The target was an OB-fold nucleic acid binding protein of the tRNA/helicase type, from Desulfurococcales.

Target sequence, possibly a single domain: MSSKKVLFEGVIVGFESPPGYSDPALFIQGSINNETASFYLLIPREKHNEYMRLGVGQMISGRGVIVSTEPLIIKLIGDEE

Starting nanobody, numbered sequentially along the chain: QVQLQESGGGLVQAGDSLRLSCTTSGSTSSIHRVGWFRQAPGEEREFGASITSGGSTFYADSVKGRFTISRDNAKNTVYLQMNSLKAEDTAVYYCAAYVPRSRGSRVYNAYWGQGTQVTVSS

Computed backbone of the complex, before any changes:
Amino acid sequence: MSSKKVLFEGVIVGFESPPGYSDPALFIQGSINNETASFYLLIPREKHNEYMRLGVGQMISGRGVIVSTEPLIIKLIGDEE
Amino acid sequence: QVQLQESGGGLVQAGDSLRLSCTTSGSTSSIHRVGWFRQAPGEEREFGASITSGGSTFYADSVKGRFTISRDNAKNTVYLQMNSLKAEDTAVYYCAAYVPRSRGSRVYNAYWGQGTQVTVSS
């Protein structure tokens, strides 16, 4: 079984931890593979400083892997690949 | 390019209602999403609500059930109806429009209004 890779984009609407996670994530309203969605975006720990300095209202896009569907959680794997 | 103008702010009492308007002009057919954000002095900007071109709406938990976002496409205007206002709703309210940089792009430009002050006294 391979992880489902997706393209995401959207607006940062918050910084919060999804249920079951201790580190804060970005909360995004936008789309996943062109379907409208709200989702958490998990940032790898080595990228936390870079991404946690972004602000509410900024756009973000990239590639990710779906790690949960309820709640919808995407793990960041790259900006664009 | 898109220009935005907020209106409808003012001084109200706790428990009052107020409707904000965000009128857009320019390349308005290219707008993919309009959002309302707010910022109180000394605080970071906070998301309030957003509406997509397809009509999907989203709300921050802090305003859910009290605020309603809606759109009148004929007037190029997005509204934020704010009910049961509280002192903690005092802020400058900004609308933003998000437009793809090119047709089919997943990268967006954000265009911001100048803001409208909402002050809720007790």
């Amino acid at each position: 079984m391979s992880s489902k890779k997706v393209l995401f984009e959207g607006v940062i609407v918050g910084f919060e931890s999804p249920p079951g996670y201790s580190d804060p994530a970005l909360f995004i309203q936008g789309s996943i593979n062109n379907e409208t969605a709200s989702f958490y975006l998990l940032i790898p720990r080595e990228k936390h400083n870079e991404y946690m300095r972004l602000g509410v209202g900024q756009m973000i896009s990239g590639r990710g892997v779906i790690v949960s569907t309820e709640p919808l959680i995407i793990k960041l794997i790259g900006d664009e690949e | 390019q898109v220009q935005l103008q907020e209106s409808g702010g003012g001084l109200v009492q706790a428990g009052d209602s107020l409707r904000l308007s965000c009128t857009t002009s320019g390349s308005t057919s290219s707008i993919h999403r309009v959002g309302w954000f707010r910022q109180a002095p000394g605080e970071e900007r906070e998301f309030g609500a957003s509406i997509t071109s397809g009509g999907s709406t989203f709300y921050a938990d802090s305003v859910k059930g009290r605020f309603t976002i809606s759109r009148d496409n004929a007037k190029n205007t997005v509204y934020l109806q704010m009910n049961s206002l509280k002192a903690e709703d005092t802020a400058v309210y900004y609308c933003a429009a998000y437009v793809p940089r090119s047709r089919g792009s997943r990268v967006y430009n954000a265009y911001w209004g100048q803001g409208t002050q909402v002050t809720v006294s007790s």

Every structure and outcome described here was predicted by computation, and none was measured.

When the binder carried R33T, its predicted affinity fell steeply. Its Arg33, in CDR1, had only grazed the target around Glu9, Val11 and Met59, yet with threonine there the variant could not be placed reliably. Such light contacts did not account for the loss, although a short, neutral side chain may have been a poor substitute for a long cation near an acidic residue.

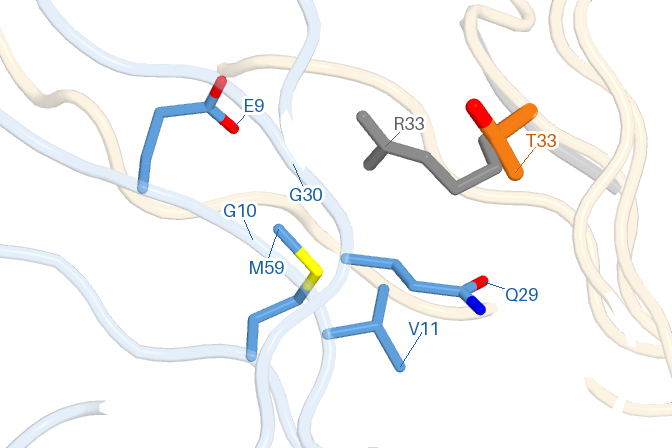
R33T laid onto the earlier pose near target Glu9, Val11 and Met59, with the old side chain gray, the new one orange and target residues blue. Only one of the repeated predictions is pictured each time, with dashes for its possible hydrogen bonds; a bond that most other predictions lack is treated as absent in the text.

By the predictions, F58Q + Y108V was a large loss for binding. The binder's Phe58, in CDR2, had rested against target Gln29 and Thr36, while its Tyr108, in CDR3, had hydrogen-bonded to target Glu9 and leaned on Met59. No dependable pose remained. Aromatic rings had been removed from separate parts of the interface, and the cost could not be assigned to either edit.

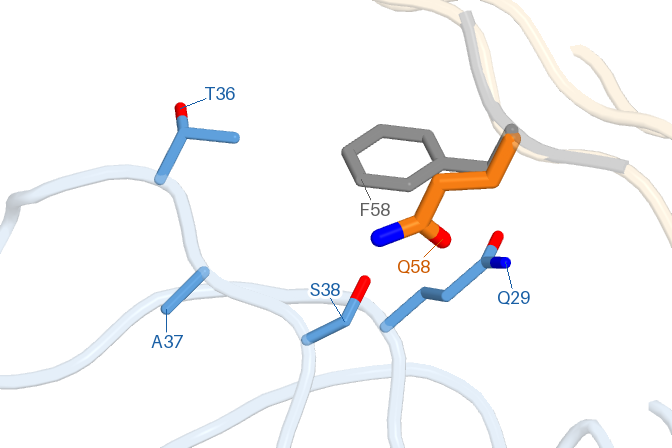
F58Q laid onto the earlier pose beside target Gln29, Thr36, Ala37 and Ser38.

Applied to the starting design, F58G favored binding in the model and became the current lead. Glycine gave up the ring's packing and only brushed target Gln29. Elsewhere, the binder's His32 gained a hydrogen bond to target Glu9 and packed against Glu9 and Met59, while its Arg106 left target Leu7. Removing the bulky ring may have let the nanobody settle more comfortably against the target's strands.

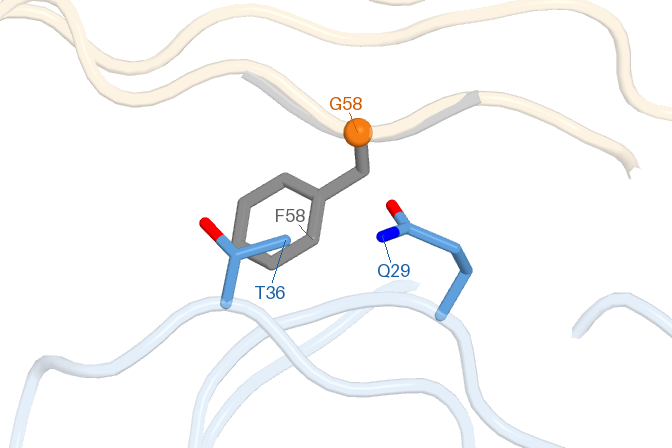
F58G near target Gln29 and Thr36, with the old binder laid onto the new pose.

Carrying S50H + R106Q, the binder was expected to attach far less firmly. Its Ser50, in CDR2, had lain just within reach of target Gln29. Its Arg106, in CDR3, now lay against target Ser61 and Gly62 in the current lead, with a backbone-to-backbone hydrogen bond to Ser61. The variant had no convincing placement. Crowding at position 50 and lost charge at position 106 were both plausible causes.

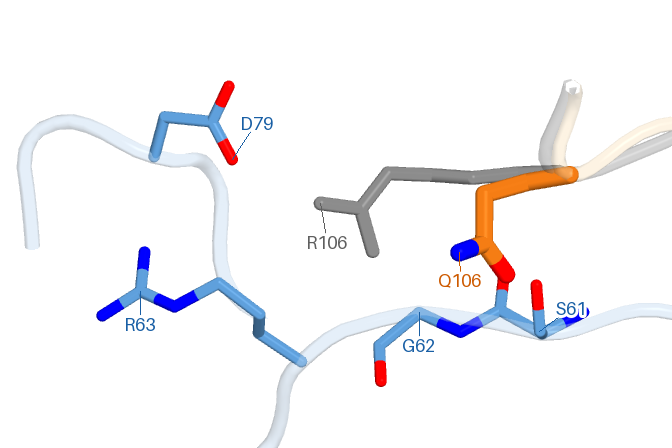
R106Q laid onto the earlier pose near target Ser61, Gly62, Arg63 and Asp79.

With T52Y, the modelled binder appeared to hold the target much less tightly. Threonine and tyrosine at this CDR2 position both made only glancing contact with target Glu9. The larger ring added no visible interaction, and the contacts left the decline unexplained.

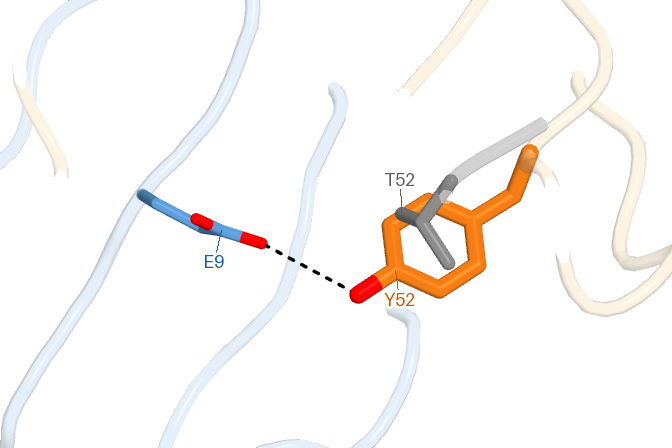
T52Y beside target Glu9.

Once the binder carried Y98R + R106S, its computed affinity dropped sharply. Its Tyr98, in CDR3, had covered target Val11, Gly57, Gln58 and Met59 and hydrogen-bonded to the backbone of Gly57. Tyrosine suits such a site because its ring covers nonpolar surface while its hydroxyl can satisfy an exposed backbone group. Arginine probably matched this patch poorly, but the binder's Arg106 had also been removed from beside target Ser61, and no reliable pose emerged to separate the effects.

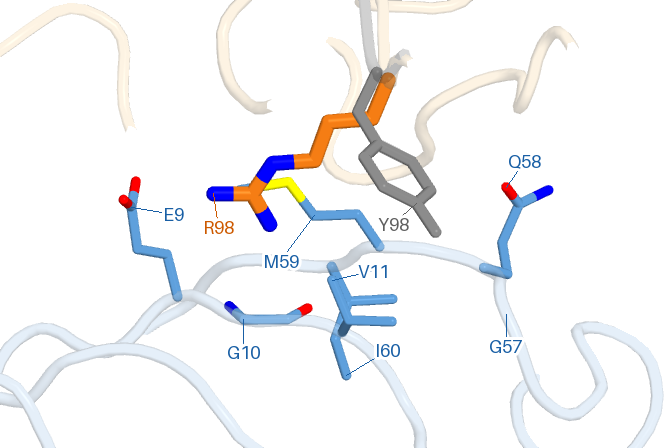
Y98R laid onto the earlier pose near target Val11, Gly57, Gln58 and Met59.

In the calculations, Y98V + N109Y amounted to a heavy loss for binding. Valine kept binder position 98 nonpolar but lacked the reach and hydroxyl with which tyrosine had engaged target Val11, Met59 and the Gly57 backbone. The binder's Asn109, also in CDR3, had made no lasting contact. The variant's pose was unresolved. Losing Tyr98 seemed the likelier cause, although the new ring at position 109 could have contributed.

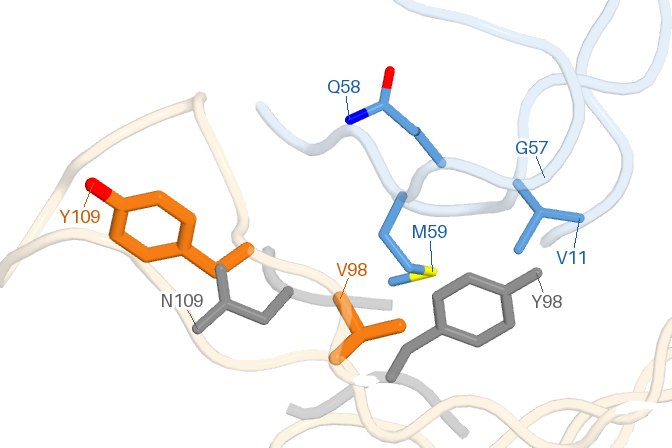
Y98V + N109Y with target Val11, Gly57, Gln58 and Met59.

Introduced into the current lead, R33Y strongly disfavored predicted binding. In this lead the binder's Arg33 formed a salt bridge with target Glu9 and lay against Met59. Tyrosine packed against target Gly30 and Met59 but could not replace the charge pair. The binder's His32 also lost its contacts with Glu9 and Met59, while its Tyr108 moved against Glu9. Added packing apparently did not compensate for loosening CDR1's hold on the glutamate.

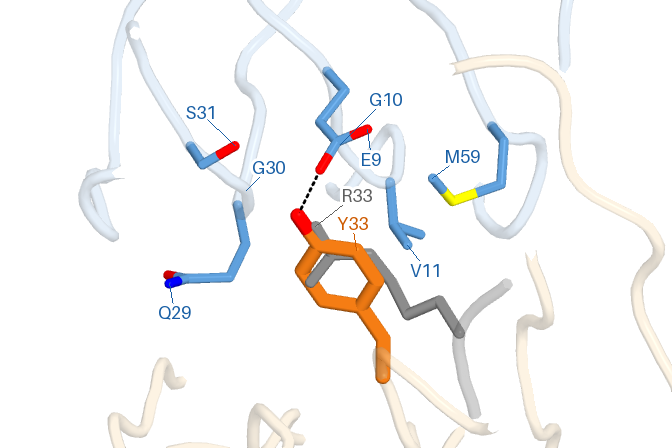
R33Y near target Glu9, Gly30 and Met59.

Carrying Y108H, the binder was predicted to attach about as firmly as before, and the current lead was retained. Its Tyr108 had lain against target Met59 and Ile60. Histidine preserved that packing and added hydrogen bonds to target Ser61 and, backbone to backbone, to Met59. The binder's Val107 reached target Leu54, but its Arg33 and Arg106 lost packing on Met59 and Ser61, respectively. The gains and losses seemed to cancel.

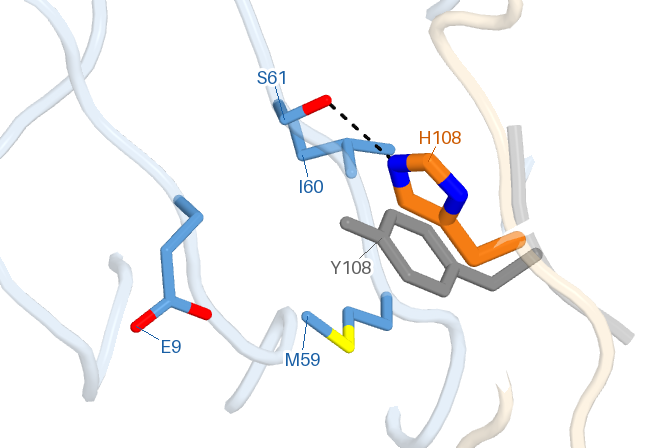
Y108H beside target Glu9, Met59, Ile60 and Ser61.

With S56L + Y98R, the binder appeared far less tightly bound in the prediction, and its position became uncertain. Its Ser56, in CDR2, had scarcely met target Thr36, whereas its Tyr98 had covered the patch around target Val11 and Gly57. Every replacement of Tyr98 had now accompanied a large decline. That pattern implicated the tyrosine, although it was never changed alone.

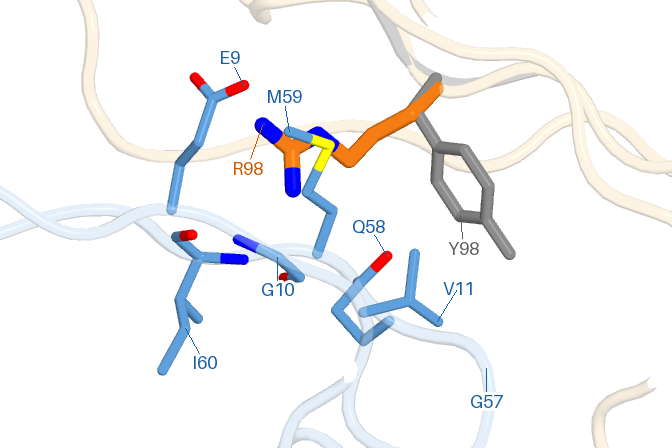
Y98R laid onto the earlier pose among target Val11, Gly57, Met59 and Ile60.

When the binder carried P100L, its predicted affinity rose, and this variant became the current lead. Neither proline nor leucine at this CDR3 position touched the target consistently. The new contact lay farther along the loop, where the binder's Tyr108 formed a backbone-to-backbone hydrogen bond with target Met59. Proline restricts backbone geometry, so replacing it may have helped the loop align with the target strand.

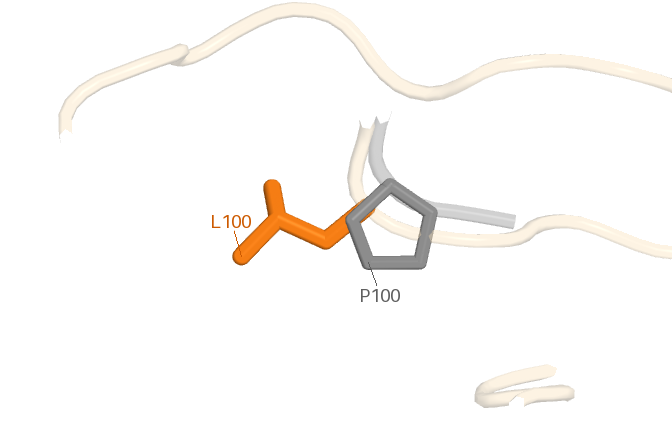
P100L, with no target residue close enough to be drawn.

As modelled, R33Y + S50L was a loss for binding, and the pose shifted. Tyrosine at binder position 33 exchanged the salt bridge with target Glu9 for a hydrogen bond and packed against Gly30. Leucine at position 50 traded serine's hydrogen bond to target Gln29 for packing on Val11 and Gln29. The binder's Arg106 lost its backbone bond to target Ser61 and met Leu7, and its Tyr108 bonded to Glu9. Its His32 and Phe37 lost packing on target Glu9 and Val11, respectively. The rearranged contacts apparently fell short of replacing the charge pair and backbone bond.

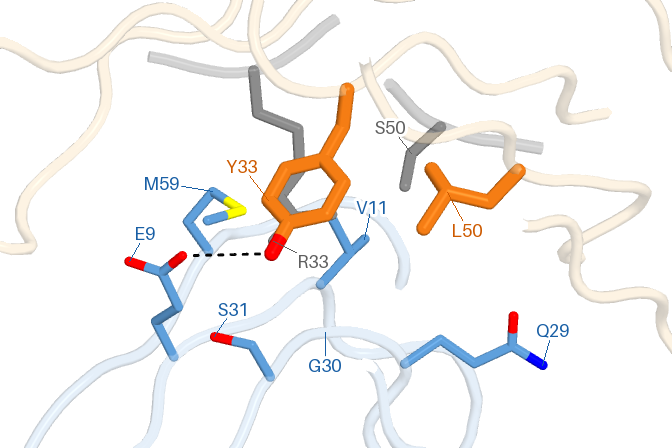
R33Y + S50L near target Glu9, Val11, Gln29 and Gly30.

Applied to the current lead, R106I heavily disfavored binding in the model. The binder's Arg106 had combined its backbone bond to target Ser61 with a salt bridge to Asp79. Isoleucine kept the backbone bond but lost the bridge. The binder's Val107 and Asn109 gained contacts with target Ile60 and Gln58, respectively, while its Arg33 lost packing on Met59 and its Ser50 lost the bond to Gln29. Since all replacements tried at position 106 were neutral and all accompanied large declines, the positive charge probably mattered.

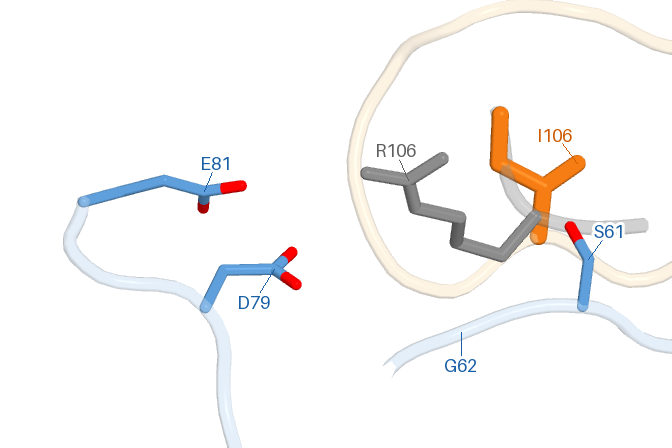
R106I beside target Ser61, Gly62, Asp79 and Glu81.

Carrying H32K + G58N, the binder was expected to attach more firmly, and both edits entered the current lead. Lysine at binder position 32 made no steady contact, giving up histidine's hold on target Glu9 and Met59. Asparagine at position 58 went well beyond glycine's faint touch: it packed against target Gln29 and Gly30 and hydrogen-bonded to Gln29 and to the backbones of Gly30 and Ala37. The binder's Ser50 lost its own bond to Gln29. A compact amide, able to donate and accept hydrogen bonds, seemed well suited to this polar site, although neither edit was tested alone.

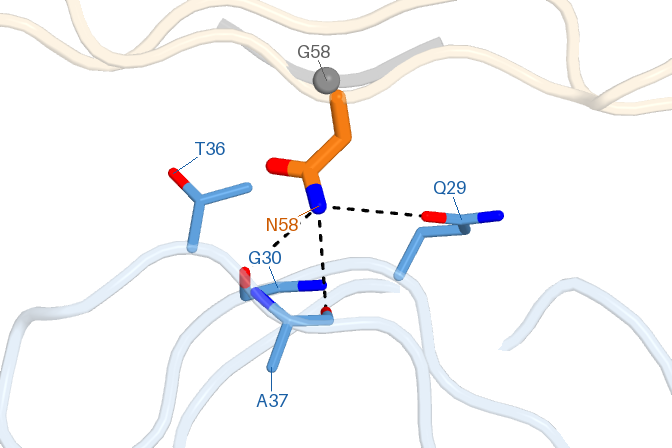
G58N among target Gln29, Gly30, Thr36 and Ala37.

With S105T, the modelled binder appeared to bind about as tightly, and the edit was not kept. Serine at this CDR3 position had skimmed target Ser61, and threonine skimmed both Ser61 and Glu81. The binder's Tyr108 gained a hydrogen bond to target Glu9 without a clear benefit. An extra methyl group at the rim of the interface apparently mattered little.

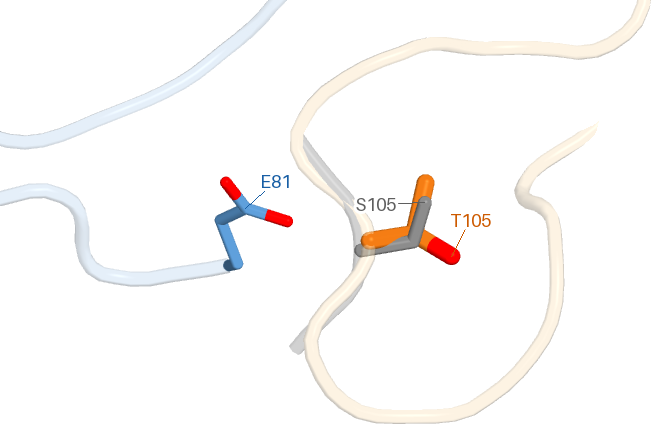
S105T near target Glu81.

When the current lead was given R33Y, its predicted affinity fell a long way. The binder's Arg33 had still paired with target Glu9 and rested against Met59, and with tyrosine no trustworthy pose was found. The improvements elsewhere had evidently not made the arginine dispensable.

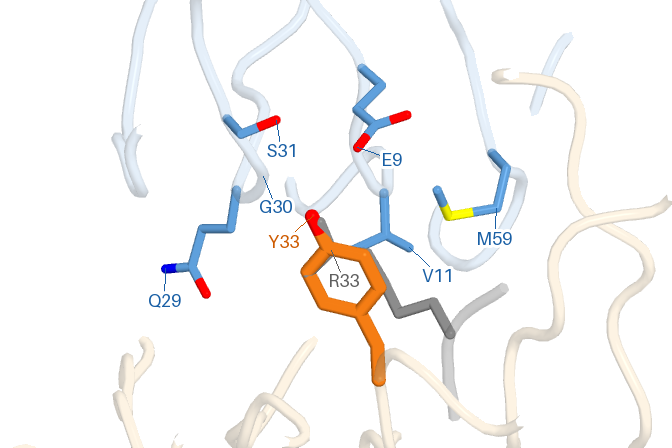
R33Y near target Glu9, Val11, Gly30 and Met59.

The best design overall carried H32K + F58N + P100L, with position 58 having passed through glycine. It was predicted to bind far better than the starting nanobody, and its interface was modelled with confidence.

Final sequence: QVQLQESGGGLVQAGDSLRLSCTTSGSTSSIKRVGWFRQAPGEEREFGASITSGGSTNYADSVKGRFTISRDNAKNTVYLQMNSLKAEDTAVYYCAAYVLRSRGSRVYNAYWGQGTQVTVSS

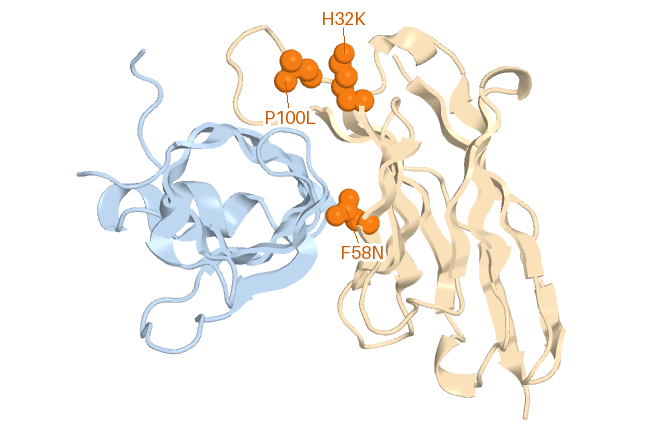
The whole final complex, with the target pale blue, the binder pale orange and side chains that differ from the start shown as orange spheres.

The predictions favored a binder that covered the target's strand surface with aromatic rings. The binder's Tyr98 lay over target Val11, Gly57 and Met59 and bonded to the Gly57 backbone. Its framework residues, never varied, completed the cover: Phe37 on target Val11 and Gly57, Phe47 on Val13 and Gln29, and Trp112 on Gly57.

They also favored long, positive side chains at binder positions 33 and 106. Arg33 paired with target Glu9. Arg106 changed partners between models, finally forming a salt bridge with target Glu50 and a hydrogen bond to Tyr51.

Exposed target backbone offered further anchorage. A small polar residue, asparagine, suited binder position 58 beside target Gln29, Gly30 and Ala37. In CDR3, the backbones of Arg106 and Tyr108 paired with target Ser61 and Met59, respectively, while Val107 rested on target Leu54 and Gln58. Position 108 accepted either tyrosine or histidine, and leucine was preferred to proline at position 100.

The predictions argued against neutral replacements for Arg33 or Arg106 and against bulky aromatic rings at binder positions 52 and 58. On the less direct evidence of paired edits, they also discouraged replacing Tyr98 or enlarging Ser50.